The surface this minibinder covers on the YkgJ family cysteine cluster protein from Nitrospirota is an exposed strand edge, flanked by aromatic side chains, several loops and a hydrophobic patch near the N-terminus. The 64-residue binder meets it with two strands followed by helices. All structures and binding effects here are computed predictions, and none has been measured.

Target sequence: MLNINAIAPDQLTDESRFNFRCYPGISCYKSCCKNIDIMLTPYDIIRLKNRFKMSSTEFLLNYTNVFIDPKSGYPFVFLNKNDDEEKTCPFLYEAGCSVYEDRPATCRYYPIGVASLKKFDILADGITEEFFFFVREPHCKGFNEEKEWTVAEWRADQGVDLYDDMNRGWKELFFKRSLKVEKLDERKAKAFYMACYDIDAFKSFVFESRFLEVFDVPAERVEKISKVETELMNFGFDYVKFILMMKETLKLKK

Starting binder, the first working design: MIIFFGDFGILFLFFFMSSEKLKKLGYADSKEEAEKIADILSKISGNLTEEERKELAKELYENR

In silico complex, binder last:
Amino acid sequence: MLNINAIAPDQLTDESRFNFRCYPGISCYKSCCKNIDIMLTPYDIIRLKNRFKMSSTEFLLNYTNVFIDPKSGYPFVFLNKNDDEEKTCPFLYEAGCSVYEDRPATCRYYPIGVASLKKFDILADGITEEFFFFVREPHCKGFNEEKEWTVAEWRADQGVDLYDDMNRGWKELFFKRSLKVEKLDERKAKAFYMACYDIDAFKSFVFESRFLEVFDVPAERVEKISKVETELMNFGFDYVKFILMMKETLKLKK
Amino acid sequence: MIIFFGDFGILFLFFFMSSEKLKKLGYADSKEEAEKIADILSKISGNLTEEERKELAKELYENR
């Protein structure tokens, strides 16, 4: 059943303090890599597929599964779990995380959770109330350590600010202007999936179809998205905003 | 994950939380569970009125 008890019932700020340390000698080491749902962001996927020197399509096929939220129709990408008794993360090896430098944002933030609250009476772009909370798993002994952090110090130490910046446009795609916005249909969900998660398929869609014949994209931007993968990622978020009628991010050629 | 939408138009989005049951966070199997979830969400967000909390609890249970 849902175990909401993992969420400590206090809101945190950047100035909130906590003790935490996780290292190879702690008794619970690697426990957070077993039987845990880990959602991947667009930037997580870019980092990991490049680390493994494979296409995003290949990475998604081999390491992930998609969850379509039944209420909204939005697709979310989750890391696969190994088919073993402990349902281990595919990147777990004896010494720990094999992709540590390219860890998903969720893993970088742990033990801090991040959520947003949107009240739909607010219409301005980018109005999002993000808040932090502790994830206190019963098996985790890291909170018993003596190293003290502020949330801001933890975020800096774990390198999450870059991930937050890269994922901001993606987070905005989940906020609708109106309570009357309908559940995504299958076609829109597939377009969302391609544009947000399957960046190499999206690149082919932009450059190898009639896309650039149909849309008037400034030449400077075409150049950037052809050469810089994070620019292409942000262009994918603009495409989704356009197809979901959230914002007029693209113009048709005359 | 996305957690509902009462008559007051409230959306919670959980971006970074590792959990065994993350996919089910927005659903409750009983009224008691729904009230507990709504209470925790009110406390961590610091931004729900009592009426908003009650509507959230209603939606968590009724949309299961």
């Amino acid at each position: 059943m849902l175990n909401i008890n993992a969420i400590a019932p206090d809101q945190l700020t950047d100035e909130s303090r906590f003790n935490f340390r996780c290292y190879p000698g702690i008794s619970c080491y690697k426990s957070c890599c077993k039987n845990i749902d880990i959602m991947l962001t667009p930037y997580d996927i870019i980092r990991l597929k490049n680390r493994f020197k494979m296409s995003s399509t290949e990475f998604l096929l081999n390491y992930t599964n998609v969850f379509i939220d039944p209420k909204s129709g939005y697709p979310f990408v989750f890391l696969n779990k190994n088919d073993d008794e402990e349902k281990t993360c595919p990147f777990l090896y004896e010494a720990g995380c094999s992709v540590y430098e390219d860890r998903p944002a969720t893993c970088r933030y742990y033990p801090i959770g991040v959520a947003s609250l949107k009240k739909f009476d607010i219409l301005a772009d980018g109005i999002t109330e993000e808040f932090f909370f502790f994830v206190r798993e019963p098996h985790c002994k890291g909170f018993n350590e003596e190293k003290e952090w502020t949330v801001a110090e933890w975020r800096a130490d774990q390198g999450v600010d870059l991930y937050d910046d890269m994922n901001r446009g993606w987070k905005e795609l989940f906020f609708k202007r109106s309570l009357k916005v309908e559940k995504l249909d299958e076609r829109k969900a597939k377009a969302f999936y391609m544009a947000c998660y399957d960046i190499d398929a999206f690149k082919s869609f932009v450059f190898e179809s009639r896309f650039l014949e149909v849309f008037d994209v400034p030449a400077e931007r075409v150049e950037k998205i052809s050469k810089v993968e994070t620019e292409l990622m942000n262009f994918g978020f603009d495409y989704v905003k356009f197809i979901l009628m959230m914002k007029e991010t693209l113009k048709l050629k005359k | 994950m996305i957690i509902f939408f009462g008559d007051f138009g409230i959306l919670f989005l959980f971006f970074f939380m590792s959990s065994e049951k993350l996919k089910k966070l927005g659903y409750a199997d009983s009224k008691e569970e729904a009230e507990k979830i709504a209470d925790i969400l009110s406390k961590i967000s610091g931004n729900l009125t009592e009426e908003e909390r009650k509507e959230l609890a209603k939606e968590l249970y009724e949309n299961r």

Problem: Could you kindly tell me whether the Phe4Tyr/Phe16Lys variant loses or gains affinity relative to the working design?

Solution: It gains predicted affinity, and both mutations are carried forward. Binder Phe16 lies against target Thr41, Tyr109 and Val114. In a shifted pose, Lys16 instead runs along target Ile36, Cys107 and Tyr110 and hydrogen-bonds to the Cys32 backbone. Position 4 goes from grazing target Lys71 to resting on Ser72 and Val181, while binder Phe8 replaces Gly9 in pairing with target Phe120. Either mutation could drive this rearrangement.

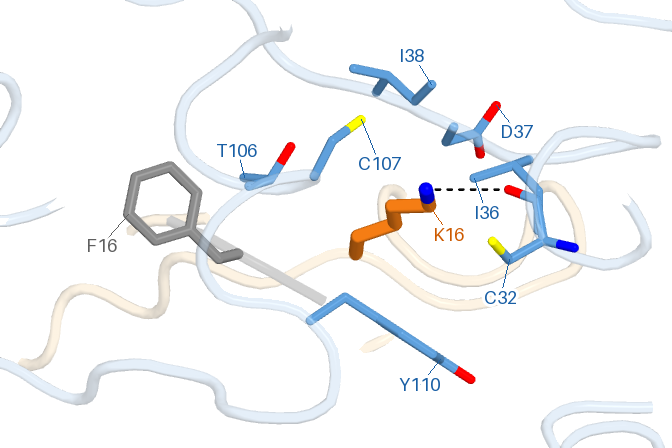
Phe16Lys near target Cys32, Ile36 and Tyr110, with the old binder laid onto the new pose (old side chain gray, new orange, target residues blue). Each close-up shows one of several predicted models, with close polar atoms joined by dashes; some don't hold up in repeat predictions, and the text doesn't count them.

Problem: Is the interaction likely to be reinforced by Lys23Ser with Leu48Glu?

Solution: No, it is likely undermined severely. Binder Lys23 only brushes target Asp37, whereas Leu48 sits against target Leu117. A charge may suit that hydrophobic contact poorly, but the variant cannot be placed reliably on the target, so the cause is uncertain.

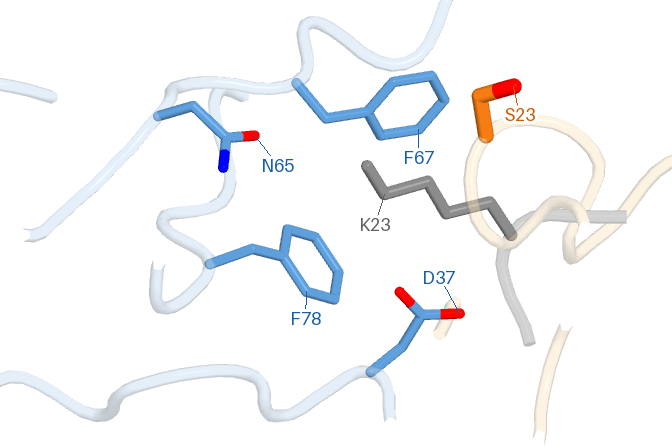
Lys23Ser with target Asp37, Asn65, Phe67 and Phe78.

Problem: What is the likely effect of Asp7Val with Ile10Tyr?

Solution: Likely a large loss in binding. Binder Asp7 makes little contact, but Ile10 pairs with the target's Lys118 backbone and nestles against Phe120 and Phe175. Tyrosine may be too bulky there, although no dependable pose emerges to show it.

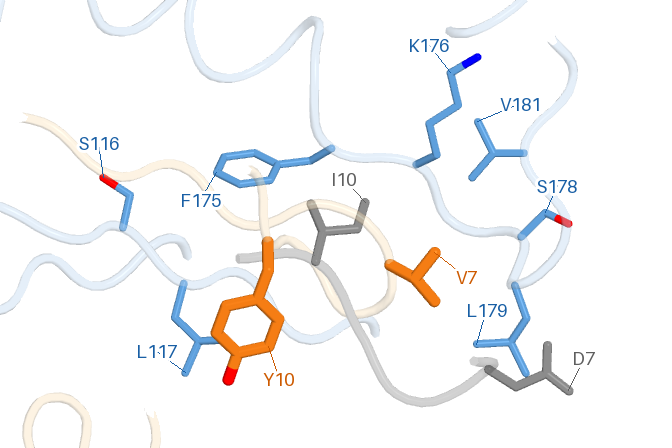
Ile10Tyr and Asp7Val with target Leu117, Phe175 and Leu179.

Problem: I'm tempted to drop Asn63Gln. Would that mean missing a better binder?

Solution: No, it is predicted to bind about the same and is not kept. The longer amide settles against target Lys71, which asparagine only skims, to no evident benefit.

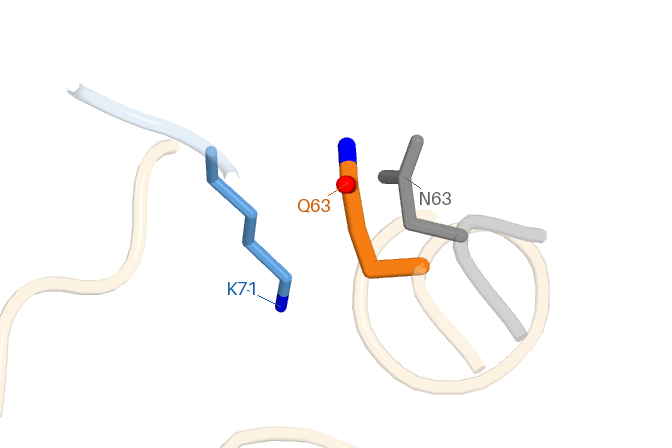
Asn63Gln beside target Lys71.

Problem: If it isn't too much trouble, is Phe8Tyr likely to hurt the interaction?

Solution: No, the interaction probably stays the same, and the working design stands. Both residues bond to target Phe120 backbone to backbone, which does not involve the added hydroxyl.

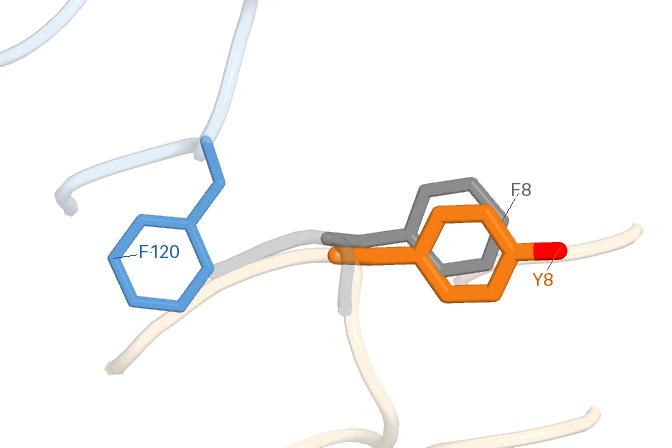
Phe8Tyr beside target Phe120.

Problem: Frankly, is Ile10Thr bad news for binding?

Solution: No, the prediction is neutral, and isoleucine stays. Threonine retains the backbone bond to target Lys118 and the contact with Phe175, trading contact with Phe120 for a hydrogen bond to the Lys176 backbone. Both side chains are beta-branched, a shape that suits strands and may explain the tolerance.

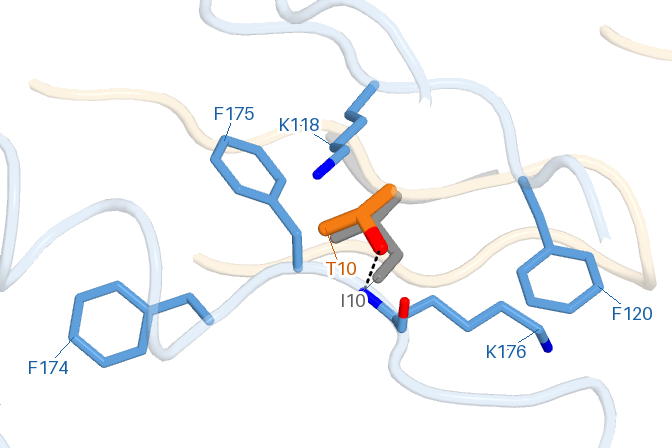
Ile10Thr with target Lys118, Phe120, Phe175 and Lys176.

Problem: Would you please tell me whether the Asp7Phe/Lys43Gln variant loses or gains affinity?

Solution: It loses predicted affinity. Binder position 7 still scarcely reaches target Phe120, and position 43 leans on target Pro9 before and after. These contacts do not explain the loss.

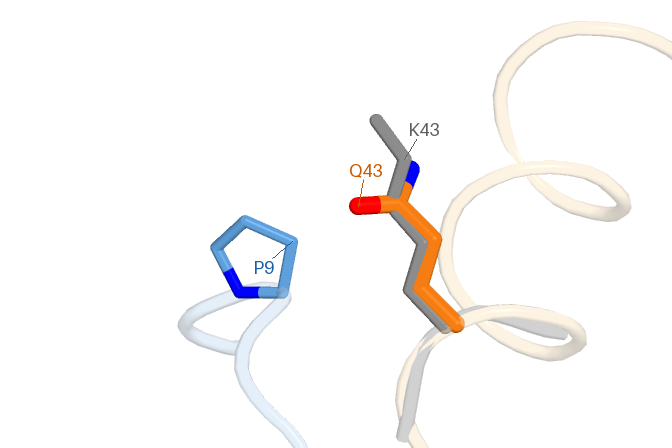
Lys43Gln beside target Pro9.

Problem: Are Lys16Arg and Ser19Lys likely to reinforce the interaction?

Solution: No, they likely undermine it. Binder Arg16 keeps the bond to target Cys32 and adds a salt bridge with Glu137, but leaves Thr106 and Cys107. Position 19 moves its backbone bond from target Asn35 to Asp37, and the pose shifts, separating binder Ile2 from target Phe76. The larger side chains may gain polar contacts at the expense of overall fit.

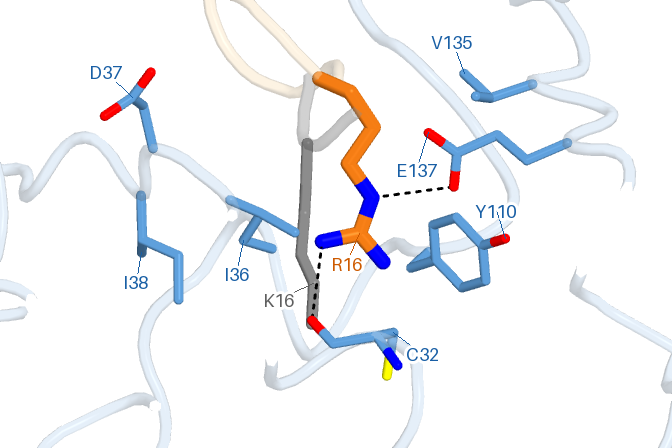
Lys16Arg with target Cys32, Ile36, Tyr110 and Glu137.

Problem: What effect is Lys21Ile likely to have?

Solution: Likely a gain in binding, so it joins the working design. Lysine hardly meets target Leu2 and Asn3, while isoleucine rests against Leu2. Binder Lys16 also reaches target Ile38, and binder Leu22 reaches target Met39. A nonpolar side chain probably suits the target's hydrophobic N-terminal patch better than a charged one.

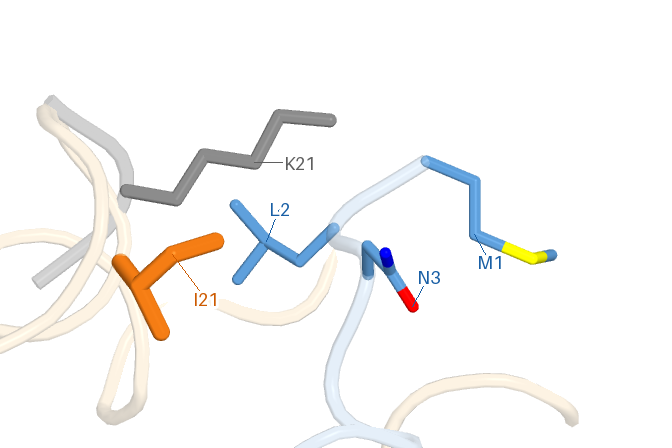
Lys21Ile with target Met1, Leu2 and Asn3.

Problem: Would dropping Gly26Ile/Ser45Val from the panel mean missing a better binder?

Solution: Yes, it is predicted to bind better, and both mutations are kept. Binder position 26 trades a backbone bond to target Lys71 for packing against Phe67. Binder Val45 presses on target Leu117 and Phe131, which serine only grazes, and its backbone bonds to Gln11. Although binder Met1 loses contacts, added hydrophobic burial at either site could explain the gain.

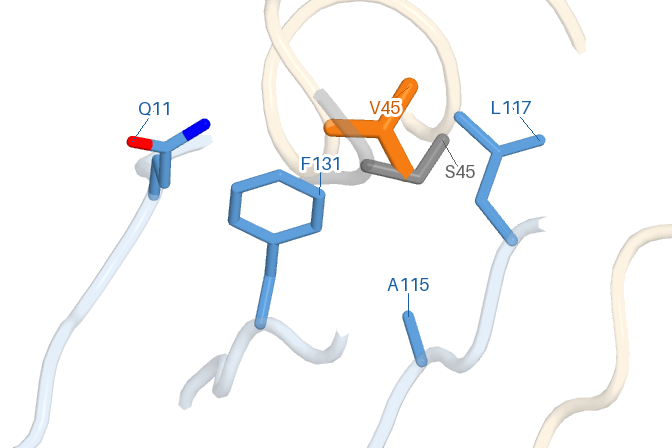
Ser45Val with target Gln11, Leu117 and Phe131.

Problem: Could you let me know whether Leu11Gln is likely to hurt the interaction?

Solution: Yes, it likely hurts a great deal. Binder Leu11 lies against target Leu117. Gln11 instead faces target Phe174 and Phe175 and pairs with the Ser116 backbone, a role binder Phe12 holds in the working design. Binder Ile2 also leaves target Tyr74 and Phe76. This suggests the strand slips out of register without its hydrophobic leucine.

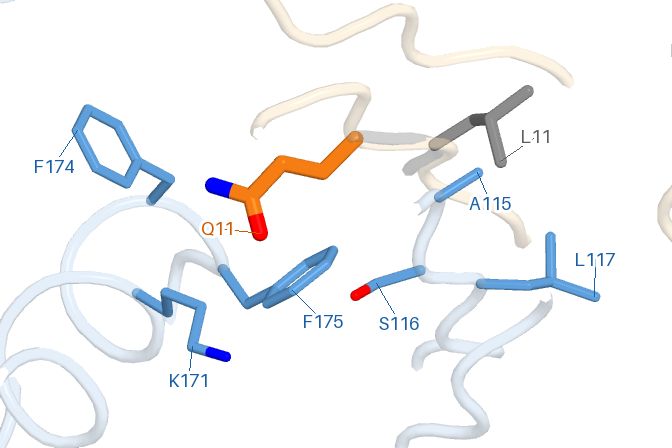
Leu11Gln with target Ser116, Leu117, Phe174 and Phe175.

Problem: Real talk, is Phe12Gly with Ser18His bad news for binding?

Solution: Yes, modelled binding suffers. Binder Phe12 sits among target Phe76, Trp170, Lys171, Phe174 and Phe175, while glycine keeps only the backbone bond to Ser116. Binder His18 engages target Asn35, Glu137 and His139 where serine does little, apparently without making up for the missing ring.

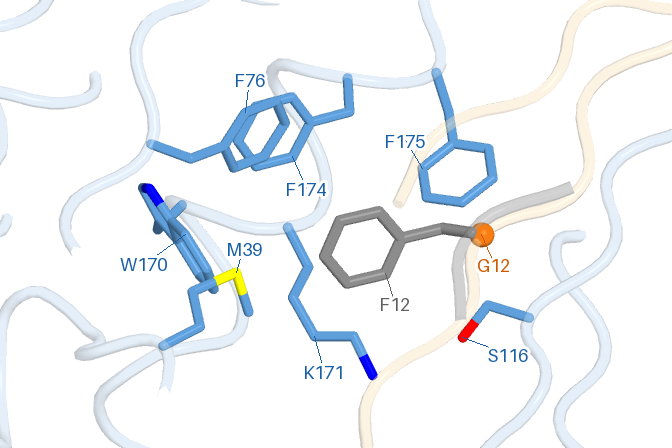
Phe12Gly with target Phe76, Trp170, Phe174 and Phe175.

Problem: I'd be grateful to know: does the Phe12Leu/Met17Arg variant lose or gain affinity?

Solution: It loses predicted affinity by a wide margin. Binder Leu12 touches target Ala115, giving up both the aromatic cluster and the Ser116 bond. Binder Arg17 keeps methionine's backbone pairing with target Asp37 and adds a salt bridge to Glu137. Losing the ring is again a plausible cause, but the accompanying mutations prevent ranking leucine against glycine.

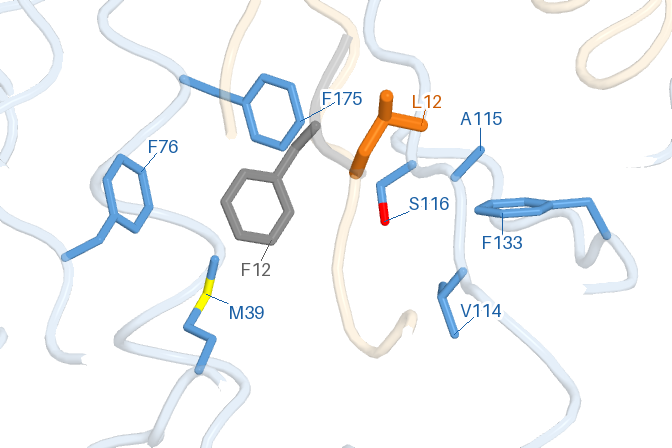
Phe12Leu with target Phe76, Ala115, Ser116 and Phe175.

Problem: Is Phe8Gly likely to strengthen the interaction?

Solution: No, it likely leaves it as is, and phenylalanine stays. The backbone bond to target Phe120 fades to a glancing contact, so this end of the binder strand seems to contribute little.

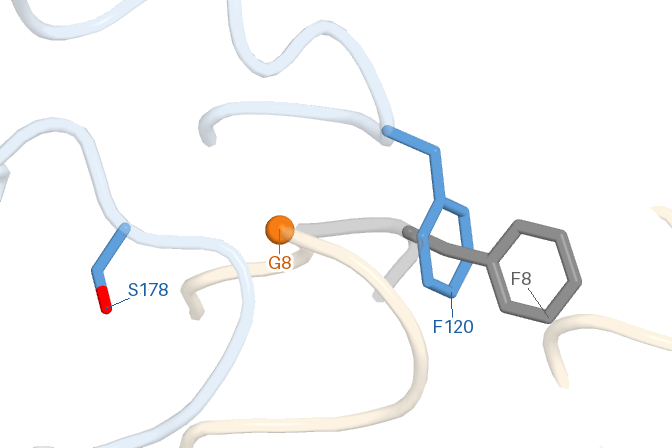
Phe8Gly near target Phe120 and Ser178, with the old binder laid onto the new pose.

Problem: What is the likely result of Tyr4Phe with Asp7Arg?

Solution: Likely no real change in binding, and neither is kept. Binder Phe4 retains contact with target Ser72 and adds Val181, suggesting the hydroxyl is dispensable. Position 7 remains at the fringe of target Phe120 and Leu179 despite its reversed charge.

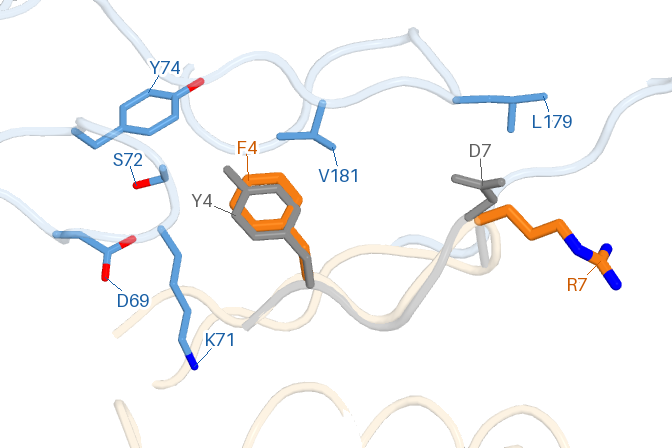
Tyr4Phe and Asp7Arg with target Ser72, Leu179 and Val181.

Problem: Suppose I drop Ile2Met/Phe12Asp. Am I missing a better binder?

Solution: No, drop it; computed binding declines steeply. Binder Met2 holds target Tyr74 and Phe174 but loses Phe76. Binder Asp12 keeps the bond to target Ser116, yet touches only Phe175 in the aromatic cluster. A small, charged carboxylate is probably costly in such nonpolar surroundings, though Ile2Met may contribute.

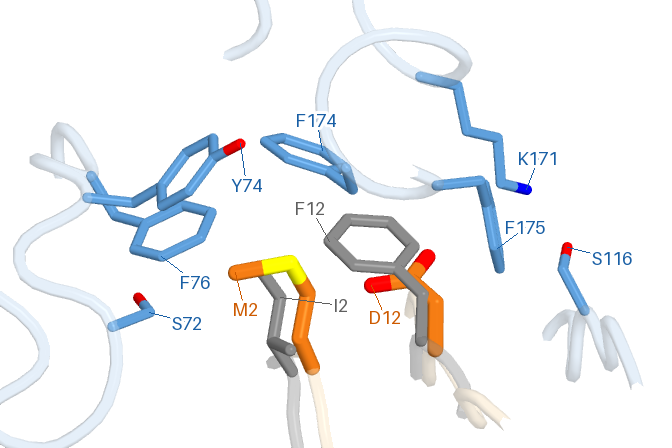
Phe12Asp and Ile2Met with target Tyr74, Phe76, Phe174 and Phe175.

Problem: May I ask whether Phe8Tyr with Lys16Phe is likely to hurt the interaction?

Solution: Yes, it likely does. Phe8Tyr alone is neutral in an earlier variant, which points to position 16. Phenylalanine there touches the same target residues as lysine but cannot hydrogen-bond to the Cys32 backbone. The site appears to favor a slender chain ending in a hydrogen-bond donor.

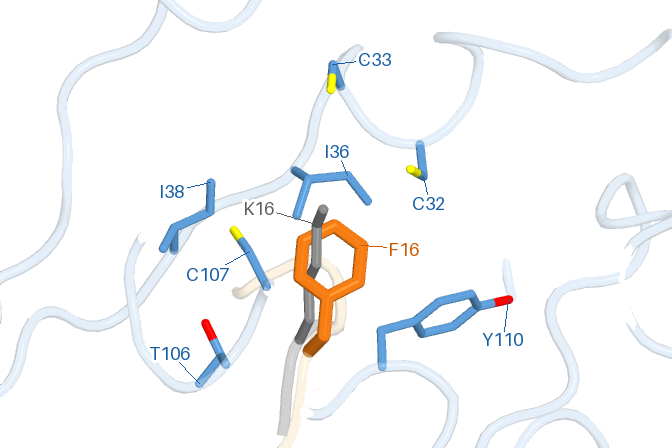
Lys16Phe with target Cys32, Ile36, Cys107 and Tyr110.

Problem: Honestly, is Tyr27Phe bad news for binding?

Solution: No, the predicted news is neutral, and tyrosine stays. Binder Tyr27 rests on target Pro70, while phenylalanine finds no lasting partner, so that contact seems minor.

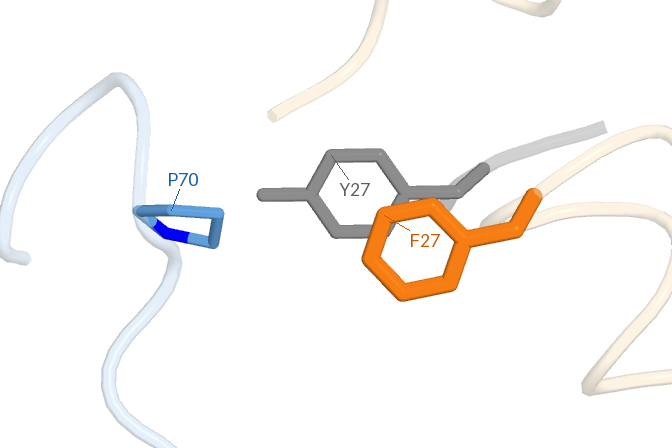
Tyr27Phe beside target Pro70.

The best design overall carries Phe4Tyr, Phe16Lys, Lys21Ile, Gly26Ile and Ser45Val. It is predicted to bind far better than the start, with a confidently modelled interface.

Final sequence: MIIYFGDFGILFLFFKMSSEILKKLIYADSKEEAEKIADILSKIVGNLTEEERKELAKELYENR

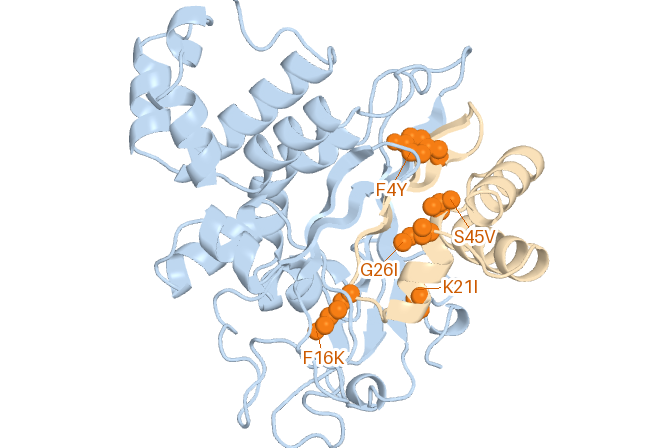
The whole final complex, with the target pale blue, the binder pale orange and the side chains that differ from the start as orange spheres.

The predictions favor a binder strand paired with the backbone of target Val114, Ser116 and Lys118. On it, they favor hydrophobic Leu11 against target Leu117 and aromatic Phe12 among target Phe76, Trp170, Phe174 and Phe175, although position 12 is never mutated alone. Beyond the strand, they favor lysine at 16 reaching the target's Cys32 backbone and isoleucine at 21 on the N-terminal patch. Nonpolar Ile26 and Val45 are favored as a pair, the first against target Phe67 and the second against target Leu117 and Phe131.

Binder positions 4, 8, 27 and 63 tolerate the similar side chains tried, while 8 also accepts glycine and 10 accepts threonine. The predictions argue against polar glutamine at 11, losing the ring at 12 and bulkier residues at 16, and less certainly against tyrosine at 10 or a charge at 48. They give no reason to trade hydrophobic packing for an extra salt bridge.